A phenylalanine on a surface loop was the most distinctive residue of this site on the type II haloacid dehalogenase from Mammaliicoccus. The binder was a helical miniprotein of 89 residues.

Target: MIKTVVYDLYGTLVDIDSVREKSEKLFPGNGDRIAKAWRYKLIEYTHVRQLVDEYKPFSKVIRDSLEYVLSRNDFDYSLKEINECMAAYNQLTPFPDVAHTLKELSEVDQIIFSNGNKNMIEQVLDYSNITSYFKFILSLEEFGVYKPDSNGYALLEENIPYNKDEVLFVSSNKWDIVGAQKFGFQTAWVNRNFSDFEYIEVKPDFELQSLYSIKDLI

Starting binder: MIILDSKESILEFMYEIAEDNGMEDYDEEELEEYADILEEILEIEDFKERIAALKALHEDLYGGDDEGRIGRYAALYLIDQLKAKEKEQ

Predicted starting complex, target first:
């Protein structure tokens, strides 16, 4: 019986498309290309750093990945422009289906579980005005671990008053769904853009096209 | 969950999306156009064709302003609604 909903944050509740807009303003004609490459590199770095035991906080990995992308594509950039791109990660807005869903599920404990630094998570939730919906806000920064390492999900389980089988784990990130599923949570993959799941022999328990249907699962 | 089965119910949901997200300056005539399109899609008899048309609308409105975002999320809601009905059969 599901008693709580655990959400990933970046790309699941808050829309990272604002990063594309900032990138386009600073590097006209290149916003989409920079934002895509930046997101890909960021995720790659968190995975590689976890695998080789070279943890670095999320905010610094965001910066490293941006500098790599800009340098590799021969963009001239200043420290000021880097800082402006970095600030965008604190000013993300929720996806349109988020506020309704969080209000509808207010009788159920709702939890944030993220790779992000604690202060980054708090800033973006405050900016988005959704902080009050969450009973617990859990950051893996305190433990120096990145998803999808199984230790991350074990730390989630240890730090909430729910058993594994009482949790619905919600994420738009396929690698996060793979990690959570392998750990043993029930999973709901939020597939807003109609992509295919990964060709890894691990499947989500549920596929949703939006957050609106979560209430039907609990 | 609100059942969307008419232009009126679709528009009411679109207004709810706008209110939930602080979208105060939308063009109501544009929302009505999207609601008309969504209502027409619901009249398609074939389930797969209805889903495909909703996906196409969602894709066509990508990158738009507030009205486009409202239309996209109404389309996503309808896809989830239709899939839930199909599953019950």
């Amino acid at each position: 019986m599901i008693k709580t909903v655990v959400y990933d944050l970046y790309g699941t509740l808050v829309d990272i498309d604002s990063v594309r807009e900032k990138s386009e303003k600073l590097f006209p004609g290149n916003g989409d290309r920079i934002a895509k490459a930046w997101r890909y590199k960021l995720i790659e770095y968190t995975h590689v750093r976890q695998l080789v035991d070279e943890y670095k906080p999320f905010s610094k990995v965001i910066r490293d990945s941006l500098e790599y992308v800009l340098s590799r594509n021969d963009f001239d950039y200043s420290l000021k422009e880097i800082n402006e791109c970095m600030a965008a990660y604190n000013q993300l807005t929720p996806f349109p289906d988020v506020a309704h869903t969080l209000k509808e599920l207010s009788e159920v404990d709702q939890i944030i579980f993220s790779n992000g630094n604690k202060n980054m998570i708090e800033q973006v939730l405050d900016y988005s005005n959704i902080t009050s919906y969450f009973k617990f806000i859990l950051s893996l920064e305190e433990f120096g671990v990145y998803k999808p390492d199984s230790n991350g999900y074990a730390l989630l389980e240890e730090n909430i008053p729910y058993n594994k089988d009482e949790v619905l784990f919600v994420s738009s990130n396929k690698w996060d769904i793979v990690g959570a599923q392998k750990f043993g949570f029930q999973t709901a993959w939020v597939n807003r853009n109609f992509s295919d799941f990964e060709y890894i022999e691990v499947k989500p328990d549920f596929e949703l096209q939006s957050l609106y249907s979560i209430k039907d699962l609990i | 969950m609100i059942i969307l089965d008419s232009k009126e119910s679709i528009l009411e949901f679109m207004y709810e999306i706008a209110e939930d997200n602080g979208m105060e300056d939308y063009d109501e005539e544009e929302l009505e156009e999207y609601a008309d399109i969504l209502e027409e899609i619901l009249e398609i008899e074939d389930f797969k064709e209805r889903i495909a048309a909703l996906k196409a609308l969602h894709e066509d409105l990508y990158g738009g302003d507030d009205e486009g975002r409202i239309g996209r999320y109404a389309a996503l809601y309808l896809i989830d609604q239709l899939k839930a009905k199909e599953k019950e059969q």

That phenylalanine, target F194, met binder helices 3 and 4. Helix 4 also ran past target R192, Q209 and S210, while helix 1 faced target P96, H100 and Y212. All structures and outcomes here were computed, not measured. Each variant was built on the best design so far, the baseline, and compared with it.

The first variant combined D20->E and E39->D. Binder D20, in helix 1, had touched target H100 and formed a salt bridge with target K103; E39, in helix 2, had no stable contact. Think of the pair as neutral for predicted binding. The longer E20 hydrogen-bonded to H100 but lost the bridge, perhaps an even trade, and the baseline stayed.

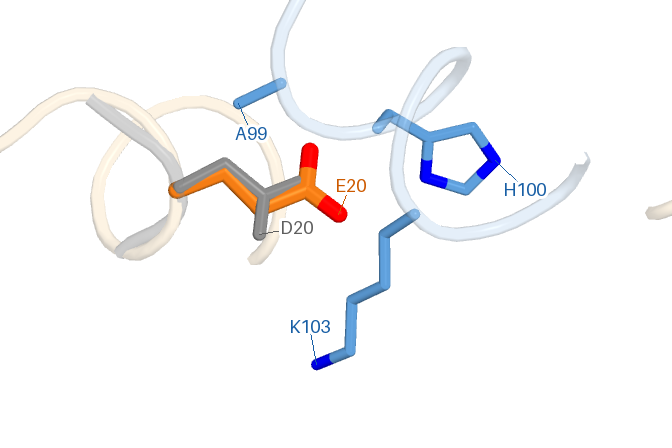
D20->E beside target A99, H100 and K103, with the old side chain gray, the new one orange and target residues blue. Each close-up shows one of several predicted models, with close polar atoms joined by dashes; only those that persist from model to model count as bonds in the text.

Next came L76->S and Y77->F in helix 4. The leucine had rested against target R192, F194 and S210, the tyrosine against target Y212. In their presence, predicted binding appeared diminished. F77 kept its contact, but S76 reached only target Q209, and binder D80 lost two hydrogen bonds. Serine may have been too small and polar to cover F194.

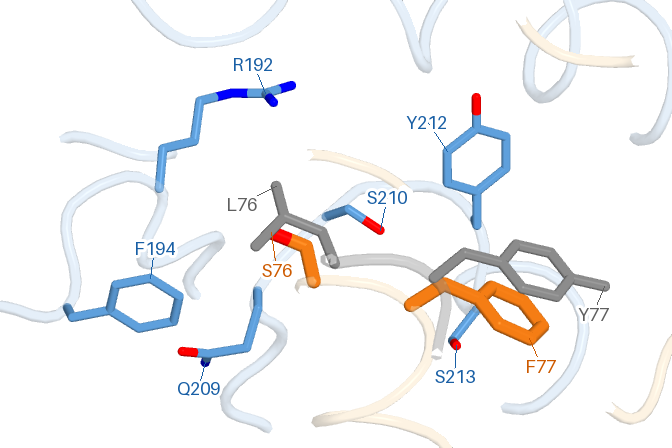
L76->S and Y77->F with target R192, F194, Q209, S210, Y212 and S213.

K55->W and Y77->I replaced a helix 3 lysine lying against target F194 and the tyrosine beside target Y212. This variant was predicted to bind far more weakly than the baseline. No reliable arrangement of the complex emerged, so contacts could not show whether the bulky tryptophan or the missing aromatic ring mattered.

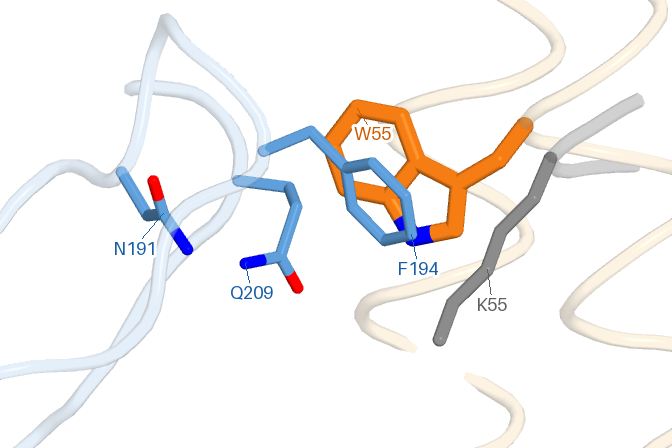
K55->W near target N191, F194 and Q209.

I17->V shortened a helix 1 residue that grazed target P96 and Y212, while L76->M changed the leucine against target R192, F194 and S210. Here the pair raised predicted binding and became the baseline. V17 remained marginal, and M76 touched target Q209 instead. Binder Y73 gained a hydrogen bond to R192 while binder D80 lost two, but that had also happened in the serine variant, so the contacts left the gain unexplained.

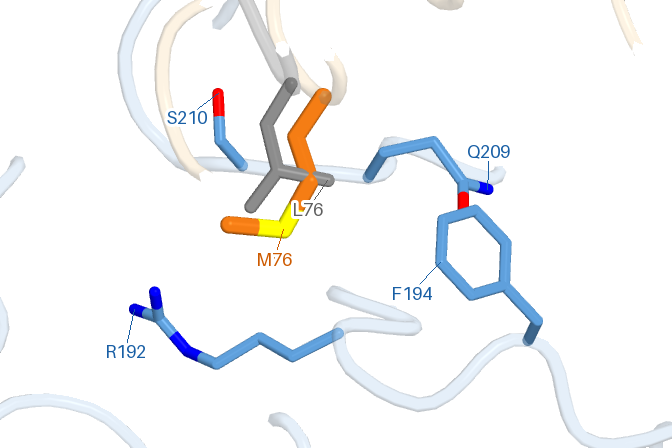
L76->M among target R192, F194, Q209 and S210.

V17->I was then paired with K83->M in helix 4. The valine had brushed target P96 and Y212, and the lysine target Q209. The pair was worth a look because it sharply impaired predicted binding. I17 made the same faint contacts, M83 made no lasting ones, and binder M76 lost Q209. Either extra bulk at 17 or the loss of charge at 83 could have contributed.

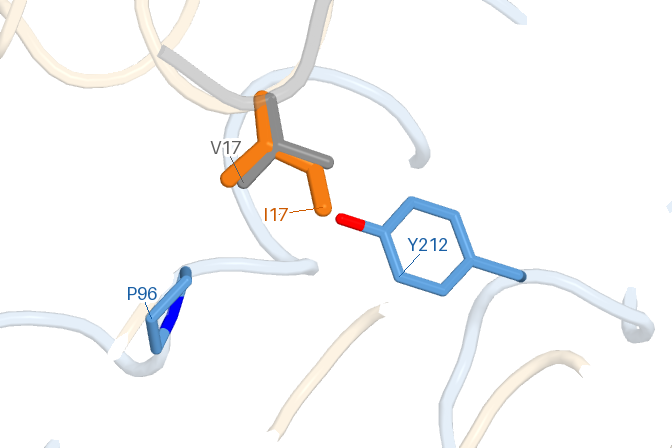
V17->I beside target P96 and Y212.

H58->N in helix 3 and I79->A in helix 4 shrank two residues touching target F194; the isoleucine had also met target Q209. Think of these as an upgrade to predicted binding, and both were carried forward. N58 added a hydrogen bond to the backbone of target R192, A79 kept F194, binder L54 joined it there, and binder R72 hydrogen-bonded to target N193. Smaller side chains plausibly let the loop settle closer, though neither substitution was tested alone.

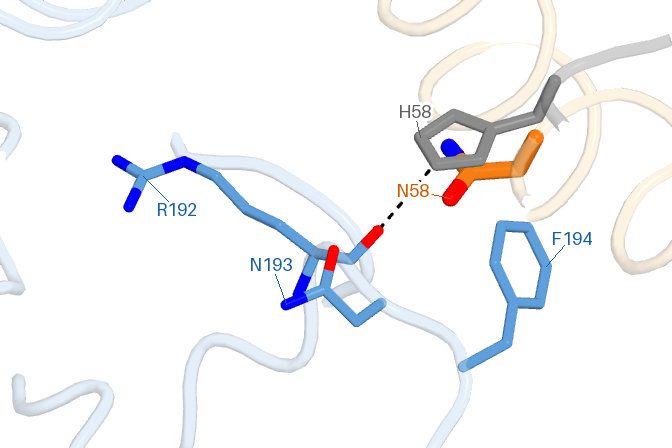
H58->N against target R192, N193 and F194.

V17->I returned with L54->H, changing the valine near target P96 and Y212 and the helix 3 leucine against target F194. With these present, modelled binding appeared diminished. Both positions kept their contacts, and binder K83 even gained a hydrogen bond to the backbone of target E207. Histidine may have been too polar a neighbor for the ring, but the isoleucine was equally suspect.

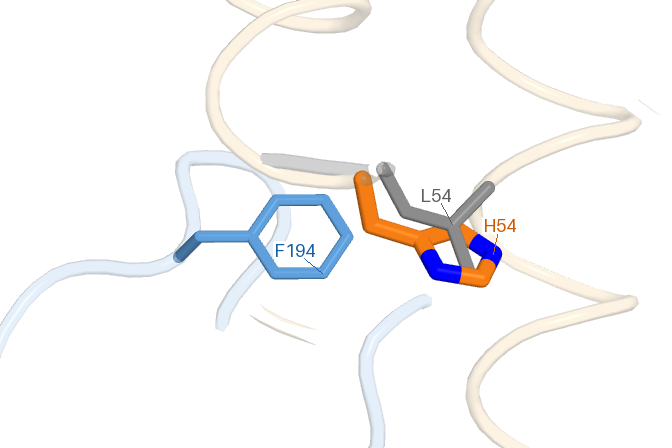
L54->H beside target F194.

D20->Q and M76->Y followed. The aspartate now only skimmed target A99 and H100, while the methionine lay against target R192, Q209 and S210. The variant was a much weaker predicted binder than the baseline. Q20 stayed peripheral. Y76 reached target F194 and hydrogen-bonded to the R192 backbone, but binder R72 lost its bond to target N193, and binder Y73 its packing against target R192 and Y212. The large ring may have displaced its neighbors.

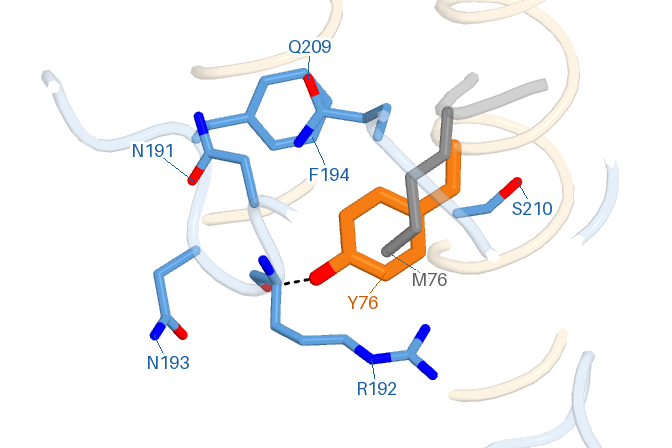
M76->Y among target N191, R192, N193, F194, Q209 and S210.

K55->S and A79->V altered two binder residues flanking target F194. Here the substitutions lowered predicted binding. Both still touched the ring, and V79 added target Q209, yet binder L54 lost F194, binder R72 lost target N193, and binder Y73 no longer packed against target R192. A branched residue at 79 or a shorter one at 55 could have unsettled the loop.

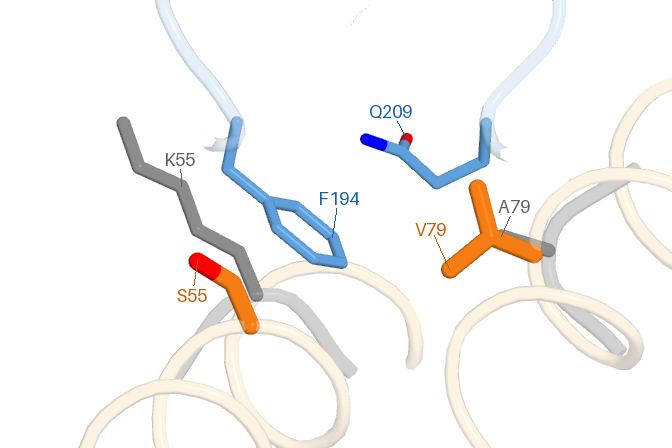
A79->V and K55->S with target F194 and Q209.

F13->N and D80->N changed the helix 1 ring against target Y212 and a helix 4 aspartate that hydrogen-bonded to target S213 and the backbone of target Q209 and S210. These merited a look because they greatly impaired predicted binding. The binder shifted position, N13 had no stable partner, and N80 bonded to the backbone of target N191 and Q209. Two anchors had probably been disturbed at once.

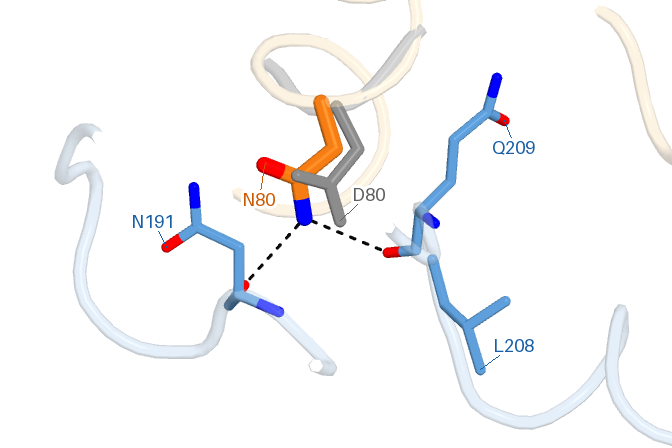
D80->N near target N191, L208 and Q209, with the old binder laid onto the new pose.

M1->L changed the terminal residue against target H100 and Y212, and N58->Y the asparagine that touched target F194 and bonded to the backbone of target R192. Think of this pair as a large downgrade to predicted binding. L1 kept its contacts. Y58 kept its own and added a hydrogen bond to target N193, but binder R72 lost that partner and binder Y73 its packing on R192, suggesting crowding at the loop.

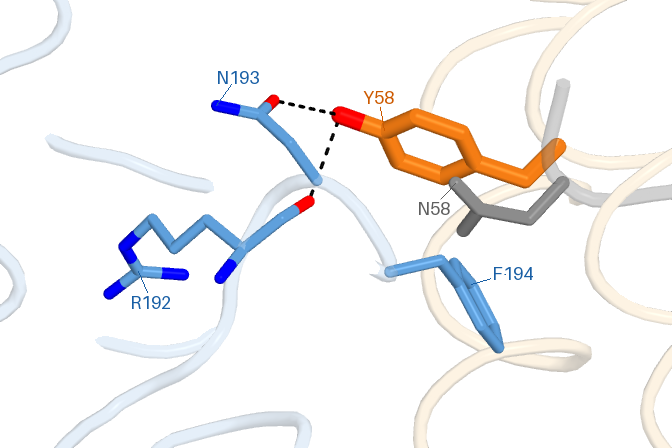
N58->Y against target R192, N193 and F194.

V17->K and A75->V replaced two marginal contacts, the valine near target P96 and Y212 and a helix 4 alanine near target F194. In their presence, computed binding appeared severely diminished. The complex had no dependable predicted arrangement. A charge among nonpolar groups or added bulk near F194 might have been responsible, but this remained conjecture.

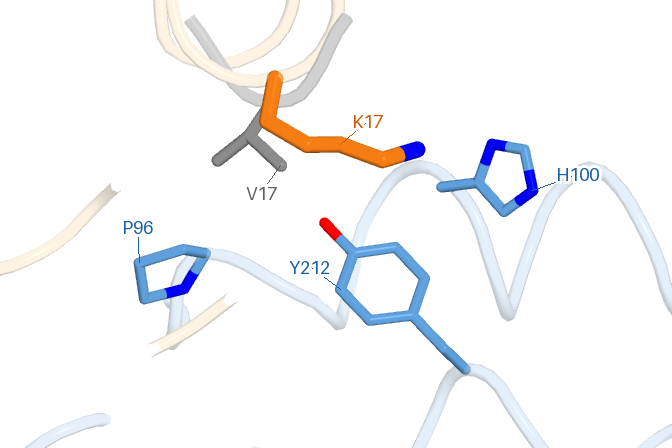
V17->K near target P96, H100 and Y212, with the variant laid onto the earlier design's pose.

F13->A and N58->V removed the ring against target Y212 and the amide bonded to the backbone of target R192. This variant was expected to bind far more weakly than the baseline. A13 lost contact with the target. V58 still met target F194, but its side chain could not hydrogen-bond, and binder R72 lost target N193. Both ends of the interface had probably loosened.

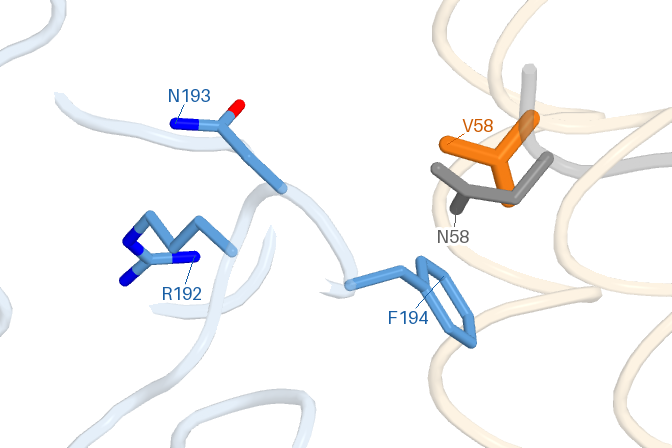
N58->V beside target R192, N193 and F194.

F13->M came with D20->N, changing the ring against target Y212 and the aspartate at the edge of target A99 and H100. Here the pair steeply lowered predicted binding. M13 scarcely reached Y212, N20 held no contact, and binder Y73 lost both Y212 and target R192. Even a sizeable nonpolar chain seemed a poor stand-in for phenylalanine, although the lost charge could also have mattered.

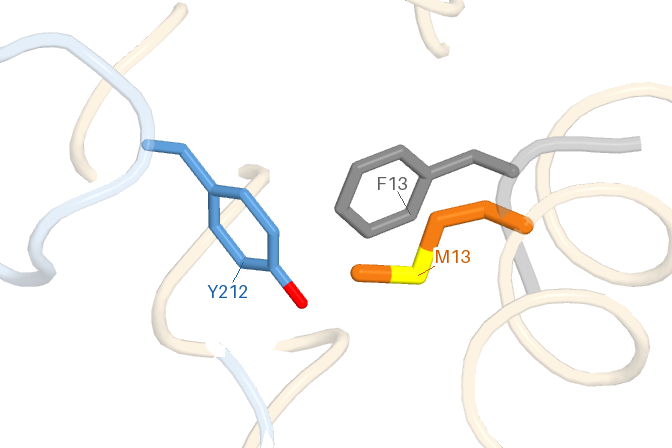
F13->M beside target Y212.

E16->D and V17->L altered neighbors in helix 1. The glutamate had no persistent contact in this baseline, and the valine lightly touched target P96 and Y212. They deserved a look because they strongly impaired predicted binding. D16 remained unengaged, while L17 packed against both target residues and binder M76 lost target S210. Closer contact was not necessarily helpful: leucine may have wedged the surfaces apart.

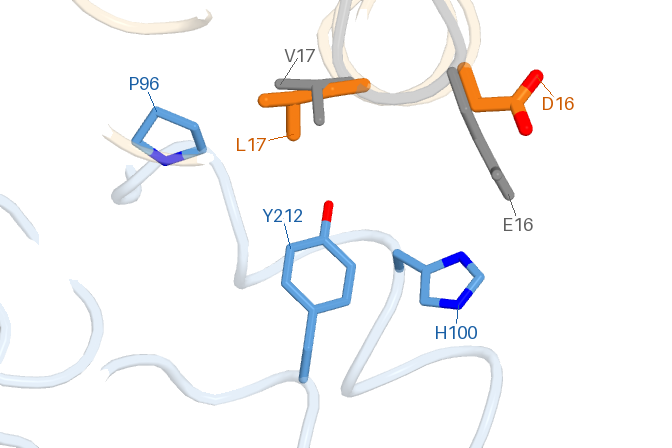
V17->L and E16->D near target P96, H100 and Y212.

R69->K and M76->L both lay in helix 4. The arginine had touched target P96 and formed a salt bridge with target D15; the methionine had met target R192, Q209 and S210. Think of these as an upgrade to predicted binding, and both were kept. K69 retained only P96, while L76 exchanged S210 for target F194. Binder R72 gained a hydrogen bond to the R192 backbone, and binder D20 regained its bridge to target K103. Leucine may have suited the remodelled surface around F194, though the credit could not be divided.

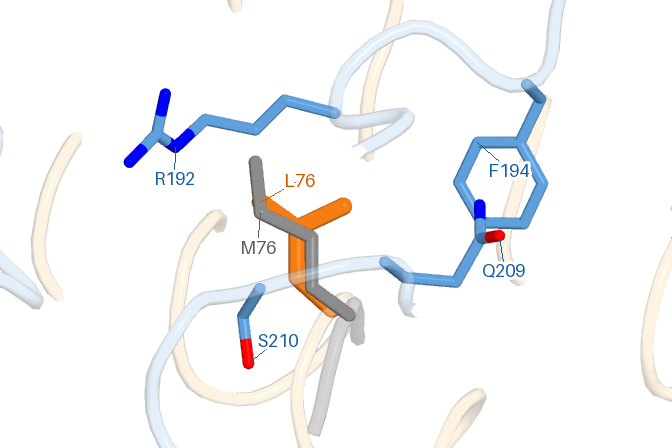
M76->L among target R192, F194, Q209 and S210.

That variant was the best overall, with a confidently modelled interface and far better predicted binding than the start. It carried I17->V, H58->N, R69->K and I79->A, with position 76 back at leucine.

Final binder: MIILDSKESILEFMYEVAEDNGMEDYDEEELEEYADILEEILEIEDFKERIAALKALNEDLYGGDDEGKIGRYAALYLADQLKAKEKEQ

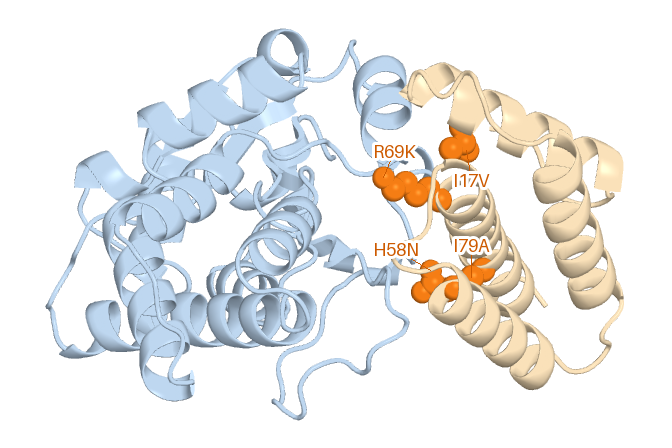
The final complex, target pale blue and binder pale orange, with side chains that differ from the start as orange spheres.

Because substitutions came in pairs, the lessons for single positions were inferences. The predictions favored surrounding target F194 with the aliphatic parts of binder I51, K55 and L76 and a small A79, while a compact polar N58, R72 and Y73 hydrogen-bonded to target R192 and N193. At target Y212 they favored aromatic binder residues F13 and Y77, with a small nonpolar V17 nearby. Binder N21 and K69 held target P96. Charged residues completed the rim: binder D20 at target H100 and K103, binder D80 at the backbone of target Q209 and S210, and binder K83 at target E207.

The predictions disfavored variants that put large aromatics at binder positions 55, 58 or 76, enlarged 17, removed the ring at 13, or neutralized 20, 80 or 83. Above all, they favored a close fit around the F194 loop over new contacts won at a neighbor's expense.